# Reading a minibinder's interface one mutation at a time

Our starting design was a 69-residue, three-helix minibinder that sat with its first two helices against a DUF1798 domain-containing protein from Staphylococcus.

The target: MNYQELLHLHQCIHDLVQHIELYHYAIHEDSKHKASYRQRIVDYVETERERLNQLSPSTLTFYHHKYLHHLNYLADHPLDELQAGHKSAYIVDTQRQFLSLYHQIHAVLFD

The starting binder: SRRLSNRRFDELEPLLIRILREARARPGGKNALGFSEEEINARINEAFSRFYAGEISDDEIFAAFRALL

Computed backbone of the complex, before any changes:
């Protein structure tokens, strides 16, 4: 197991979860900066997909494949500003999926 | 498609956890076949690589994981 790359993945997922939290809060508060927070997520997802595609095959783990799967889904189904109903649930579910992966990696690294 | 669904990832994860747990429980940190975590990871990555290349099915990824128990 490439411990250093898995540790890096752990931090990258945490950062994405934080970007989603900020956007969710901005929607809740009807912030004039909502579009900027959304764009940060879009840009982060693109950067991370590019990074993972450039990693050597020997560096990848199961968790990298799962992360890329979730990143690809998010890229195909962006977090849009919609009324609080179904789209608010989608933002929460998306954050929960990445947070769950973060905790799974945390257990591998530290438990 | 050459994508593994959300459901299939959720099904593979318990197998991975069991594979890693059983290897760590053994002296030297090697599974019953003598594979370290690095060798286990390499076999898993090979299975994903072959899947994305269209060489194996998703069921064959599961077989690859089960072979590591």
């Amino acid at each position: 197991m490439n411990y250093q790359e898995l540790l890096h993945l752990h931090q990258c997922i945490h950062d994405l979860v934080q970007h989603i939290e900020l956007y969710h809060y901005a929607i809740h508060e009807d912030s004039k900066h909502k579009a900027s927070y959304r764009q940060r997520i879009v840009d982060y997802v693109e950067t991370e997909r590019e990074r993972l595609n450039q990693l050597s095959p020997s560096t990848l783990t199961f968790y990298h494949h799962k992360y890329l799967h979730h990143l690809n889904y998010l890229a195909d189904h962006p977090l849009d500003e919609l009324q609080a109903g179904h789209k608010s649930a989608y933002i929460v579910d998306t954050q929960r999926q990445f947070l769950s992966l973060y905790h799974q990696i945390h257990a591998v690294l530290f438990d | 498609s050459r994508r593994l669904s959300n459901r299939r990832f959720d099904e593979l994860e318990p197998l991975l956890i069991r594979i890693l747990r059983e290897a760590r429980a053994r002296p030297g940190g090697k599974n019953a076949l003598g594979f370290s975590e690095e060798e286990i990871n390499a076999r898993i990555n090979e299975a994903f690589s072959r899947f994305y290349a269209g060489e194996i099915s998703d069921d064959e990824i599961f077989a690859a994981f089960r072979a590591l128990l």

Every structure and binding outcome here came from computation, not from experiment.

On the binder's first helix, F9 lay against target F62, H65, K66 and H69. Nearby, binder N6 hydrogen-bonded to target H69, while D10 and E13 formed salt bridges with target K66. From the second helix, N41 and N45 reached the backbone of a target loop, and F48 met target F62 and H65.

Each step made one mutation in the best design so far, which we will call the template.

## Step 1: P14A

The P14A variant's affinity was estimated to be far higher than the starting design's. Neither residue made steady contact with the target, but proline strains a helix, so alanine may have let the first helix settle. Binder E13 now packed against target K66, and Y52 against target L68, although binder L4, D10 and L12 lost contacts. This became the template.

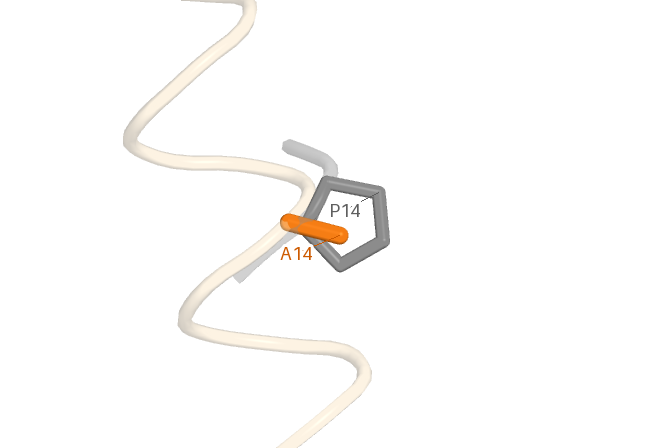
P14A, with the old binder laid onto the new pose, the old side chain gray and the new orange; target residues, blue in close-ups, are too distant to appear. Throughout, dashed lines are the polar contacts of just the one model drawn; the discussion ignores those that don't recur across predictions.

## Step 2: F9S

The computed verdict on F9S was greatly reduced binding. The phenylalanine had lain among target F62, H65, K66 and H69, and with serine the binder could not be placed reliably. A small polar group probably could not replace that broad ring.

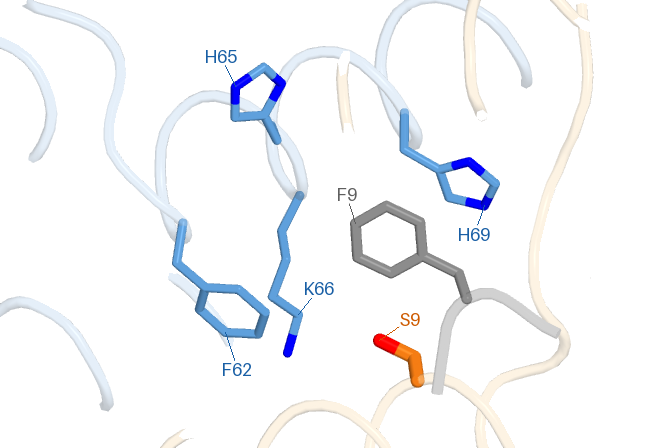
F9S, with target F62, H65, K66 and H69.

## Step 3: F48K

If tested, F48K was expected to come out far behind the template. The second helix gave up a ring that had rested on target F62 and H65, and no trustworthy bound arrangement emerged. Burying lysine's charge against those rings was presumably costly.

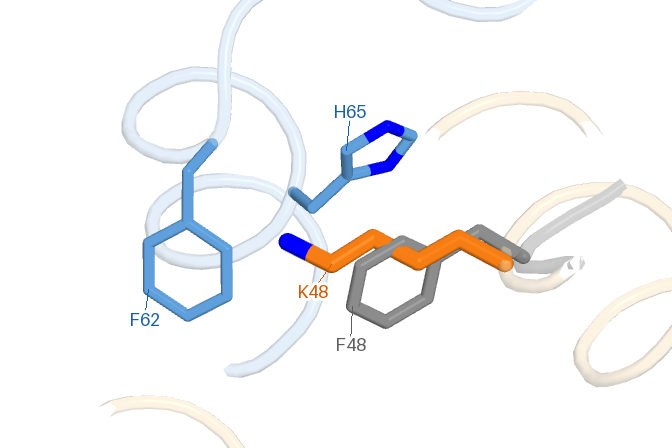
F48K laid onto the earlier design's pose, with target F62 and H65.

## Step 4: R3V

R3V left us with a weaker predicted binder. From the binder's opening loop, arginine had stretched to target N72 and Y73, whereas valine held no lasting contact. It was likely too short to reach.

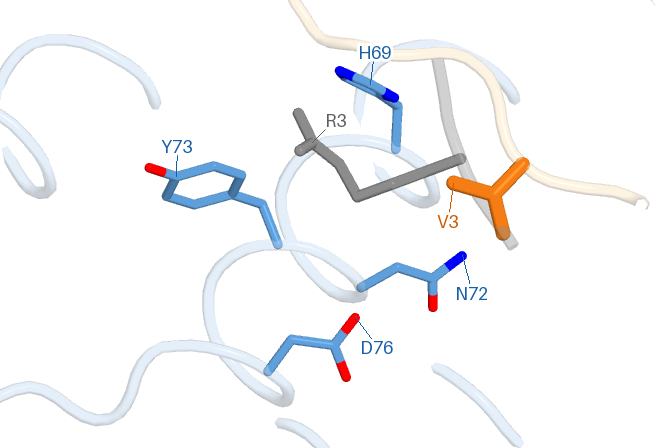
R3V, with target H69, N72, Y73 and D76.

## Step 5: F9L

Owing to F9L, the modelled complex weakened sharply. Leucine still touched target F62, K66 and H69 but missed H65, and new contacts from binder L4, L12 and F65 did not compensate. Being hydrophobic was apparently not enough at this position.

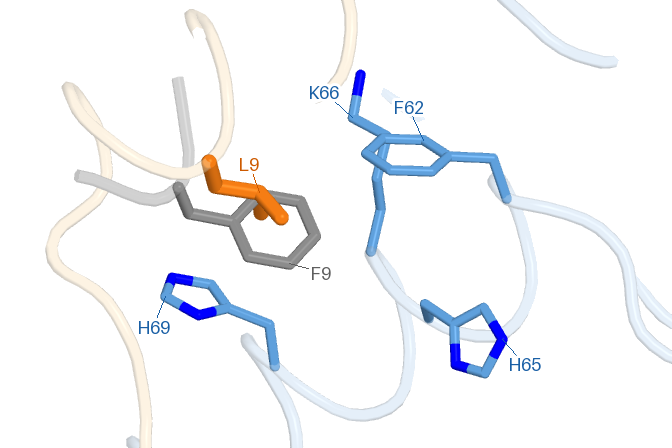
F9L, with target F62, H65, K66 and H69.

## Step 6: L4N

The estimated affinity of L4N fell far below the template's. This loop leucine had only grazed target H69, and asparagine made no steady contact. Elsewhere, binder R3 left target N72 and Y73, R2 engaged target Y73, D93 and T94, and E13 stopped packing against target K66. Leucine may therefore have helped position the loop.

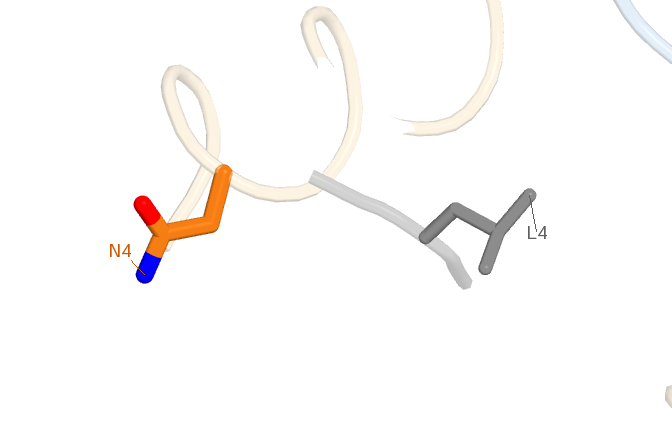
L4N, with the old binder laid onto the new pose and no target residue near enough to draw.

## Step 7: N6L

For N6L, the predicted verdict was much poorer binding. Early in the first helix, a hydrogen bond to target H69 gave way to packing against H69 and Y73. Binder R3 also left target Y73 and approached the similarly charged R49. The added nonpolar surface seemed a poor trade for a well-placed polar bond.

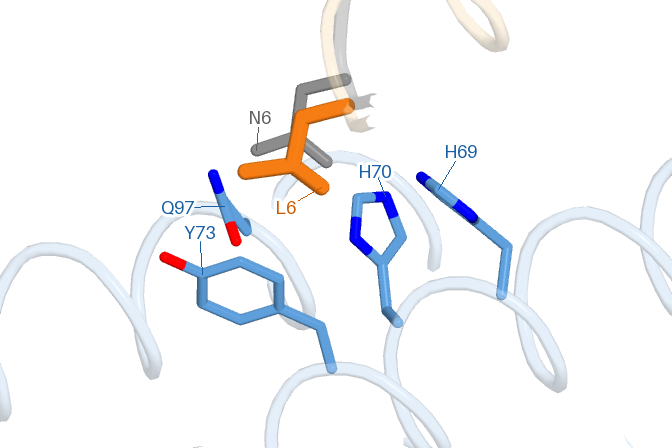
N6L, with target H69, H70, Y73 and Q97.

## Step 8: F62I

In a test, F62I was expected to finish ahead of the template. This was the binder's own F62, on its third helix, and neither side chain steadily touched the target. Binder S1 gained a hydrogen bond to target D76, but the contacts did not reveal how the mutation brought that about. The template now carried P14A and F62I.

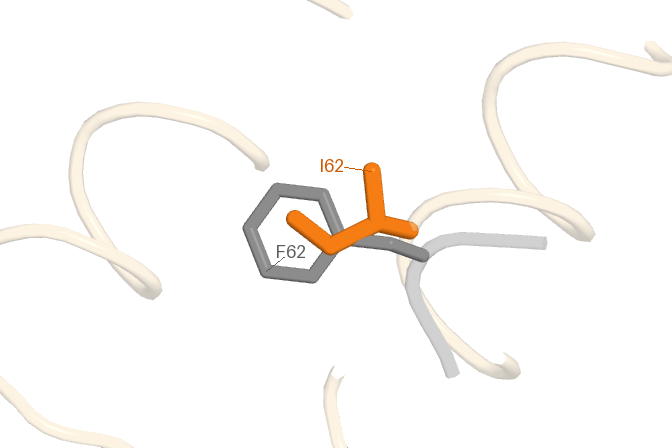
Binder F62I, with no target residue near enough to draw.

## Step 9: N45H

N45H left the binder weaker in the prediction. On the second helix, asparagine had hydrogen-bonded to the backbone of target P57 and L60, and also to H65. Histidine merely leaned on P57 and L60. An amide can donate and accept hydrogen bonds in a compact geometry, which the ring apparently could not copy.

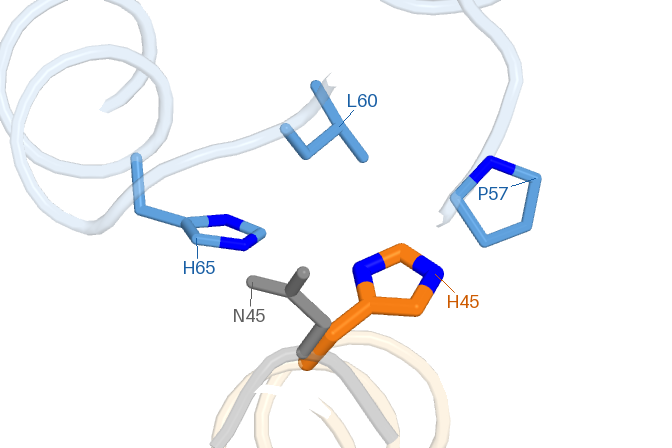
N45H, with target P57, L60 and H65.

## Step 10: A53S

With A53S, the modelled complex held about as well as before. This second-helix position made no steady target contact either way, and binder N45 lost its packing against target L60 at no evident cost. The template kept alanine.

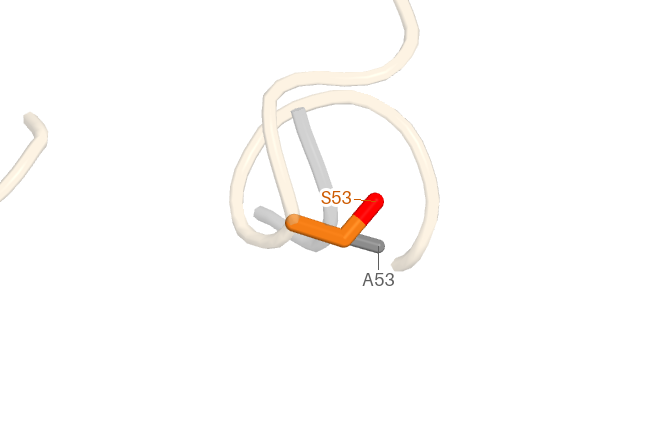
A53S, with no target residue in drawing range.

## Step 11: L16Y

The L16Y variant's affinity was estimated to exceed the template's. Both residues reached from the first helix to target F62, but tyrosine may have offered better ring-to-ring packing. Binder F65 also came against target F62. Meanwhile, binder S1 lost its bonds to target D76, and R3 left target Y73 and neared R49. L16Y joined the template.

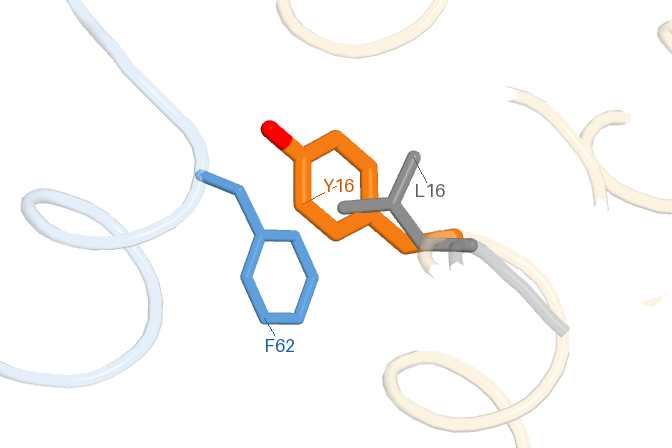
L16Y, with target F62.

## Step 12: F48L

The computed verdict on F48L was reduced binding. Leucine still met target F62 and H65, and binder Y52 now touched H65 too. However, binder N41 lost its hydrogen bond to target L60, and N45 lost those to target P57 and H65. The larger ring may have held the second helix where those bonds could form.

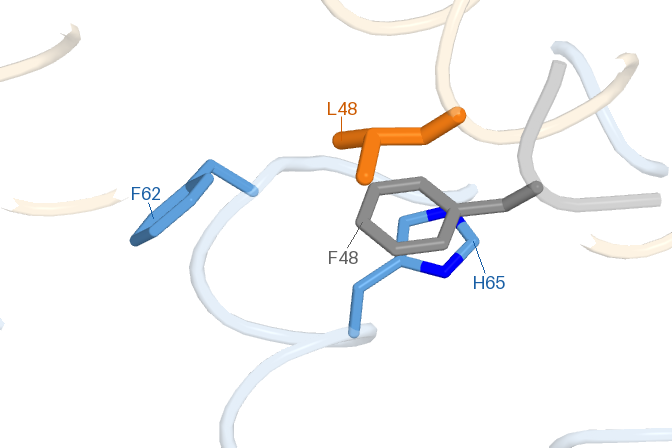
F48L, with target F62 and H65.

## Step 13: F9H

Put to a test, F9H was expected to trail the template badly. Histidine kept target F62, K66 and H69 but lost H65. Binder N41 also let go of the target backbone, while R3 moved from target R49 back to Y73. A smaller, more polar ring seemed unable to fill phenylalanine's place.

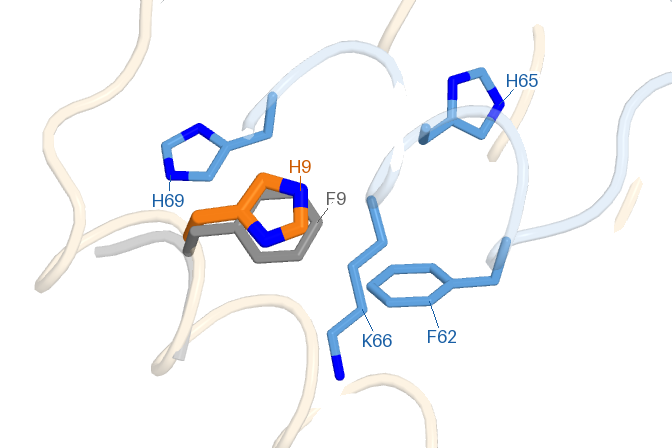
F9H, with target F62, H65, K66 and H69.

## Step 14: S49Q

S49Q left a binder predicted to be about equally good. Although it sat beside F48 on the second helix, neither serine nor the longer glutamine steadily engaged the target. The template kept serine.

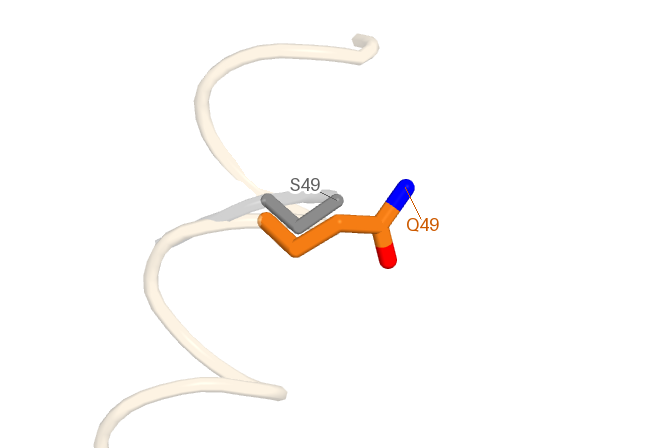
S49Q, with no target residue near enough to draw.

## Step 15: N45Y

Owing to N45Y, the modelled complex weakened greatly. Tyrosine lay against target P57, L60 and H65 but made none of asparagine's hydrogen bonds to them. Binder N41 lost its bond to target L60 as well, and R3 drew away from target N72 and R49. The bulky ring probably crowded a site suited to a small amide.

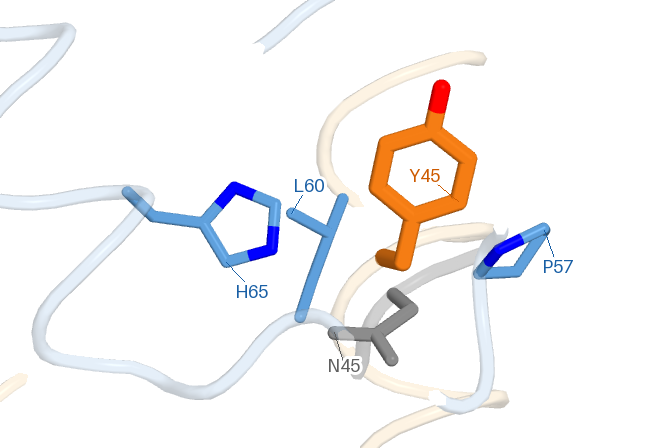
N45Y, with target P57, L60 and H65.

## Step 16: L33A

The estimated affinity of L33A was close to the template's. Neither residue, in the loop between the binder's first two helices, had a lasting target contact, which probably explained the tolerance. The mutation was not carried forward.

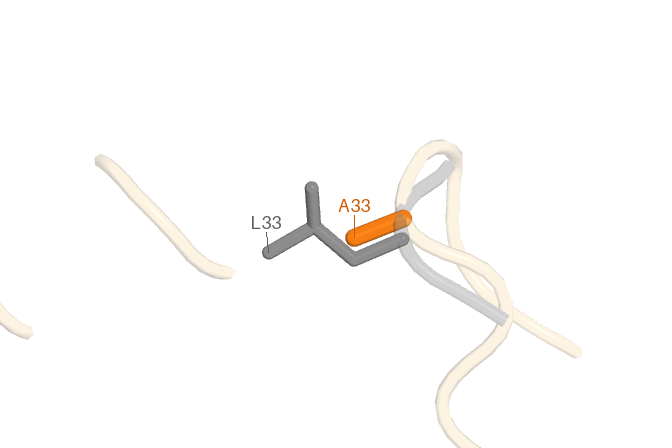
L33A, with no target residue in drawing range.

## Step 17: F9A

The predicted verdict on F9A was a large loss of binding. Of phenylalanine's target partners, alanine retained only H69. Binder E13 and N41 lost hydrogen bonds to target Q104 and L60, respectively, and F65 left target F62. Removing the ring seemed to loosen the wider interface.

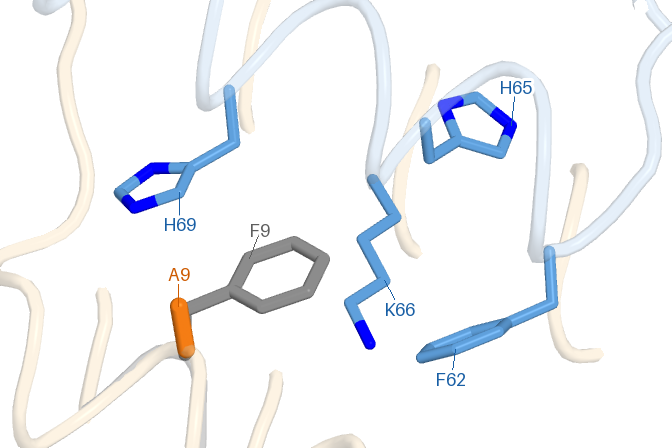
F9A, with target F62, H65, K66 and H69.

## The design with P14A, F62I and L16Y

The best design carried these three mutations and was predicted to bind far better than the start, with a confidently modelled interface.

Its sequence: SRRLSNRRFDELEALYIRILREARARPGGKNALGFSEEEINARINEAFSRFYAGEISDDEIIAAFRALL

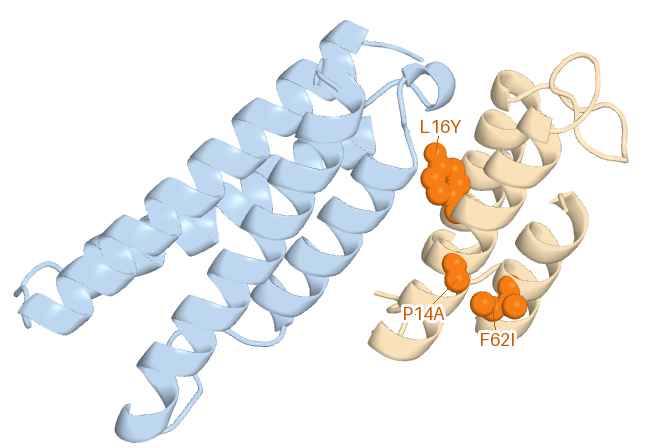
The final complex, with the target pale blue, the binder pale orange and the side chains changed by P14A, F62I and L16Y as orange spheres.

So what did this target want? The predictions favored an aromatic cluster around target F62 and H65, built from binder F9, Y16, F48 and F65. Position 9 needed phenylalanine, since serine, leucine, histidine and alanine all fared far worse. At position 48, phenylalanine beat leucine plainly and lysine by a wide margin.

Around that cluster, they favored precise polar contacts: binder N6 to target H69, and N45 to target H65 and the backbone of P57 and L60. Binder N41 on the target backbone and E13 on target K66 and Q104 completed the network, though neither was mutated. In the opening loop, R3 and L4 outperformed their replacements.

Away from the target, the predictions preferred alanine to proline at binder position 14 and isoleucine to phenylalanine at 62, and were indifferent to the mutations at 33, 49 and 53. The moves to avoid were shrinking the central rings, placing a charge among them, and trading hydrogen-bonding asparagines for bulk.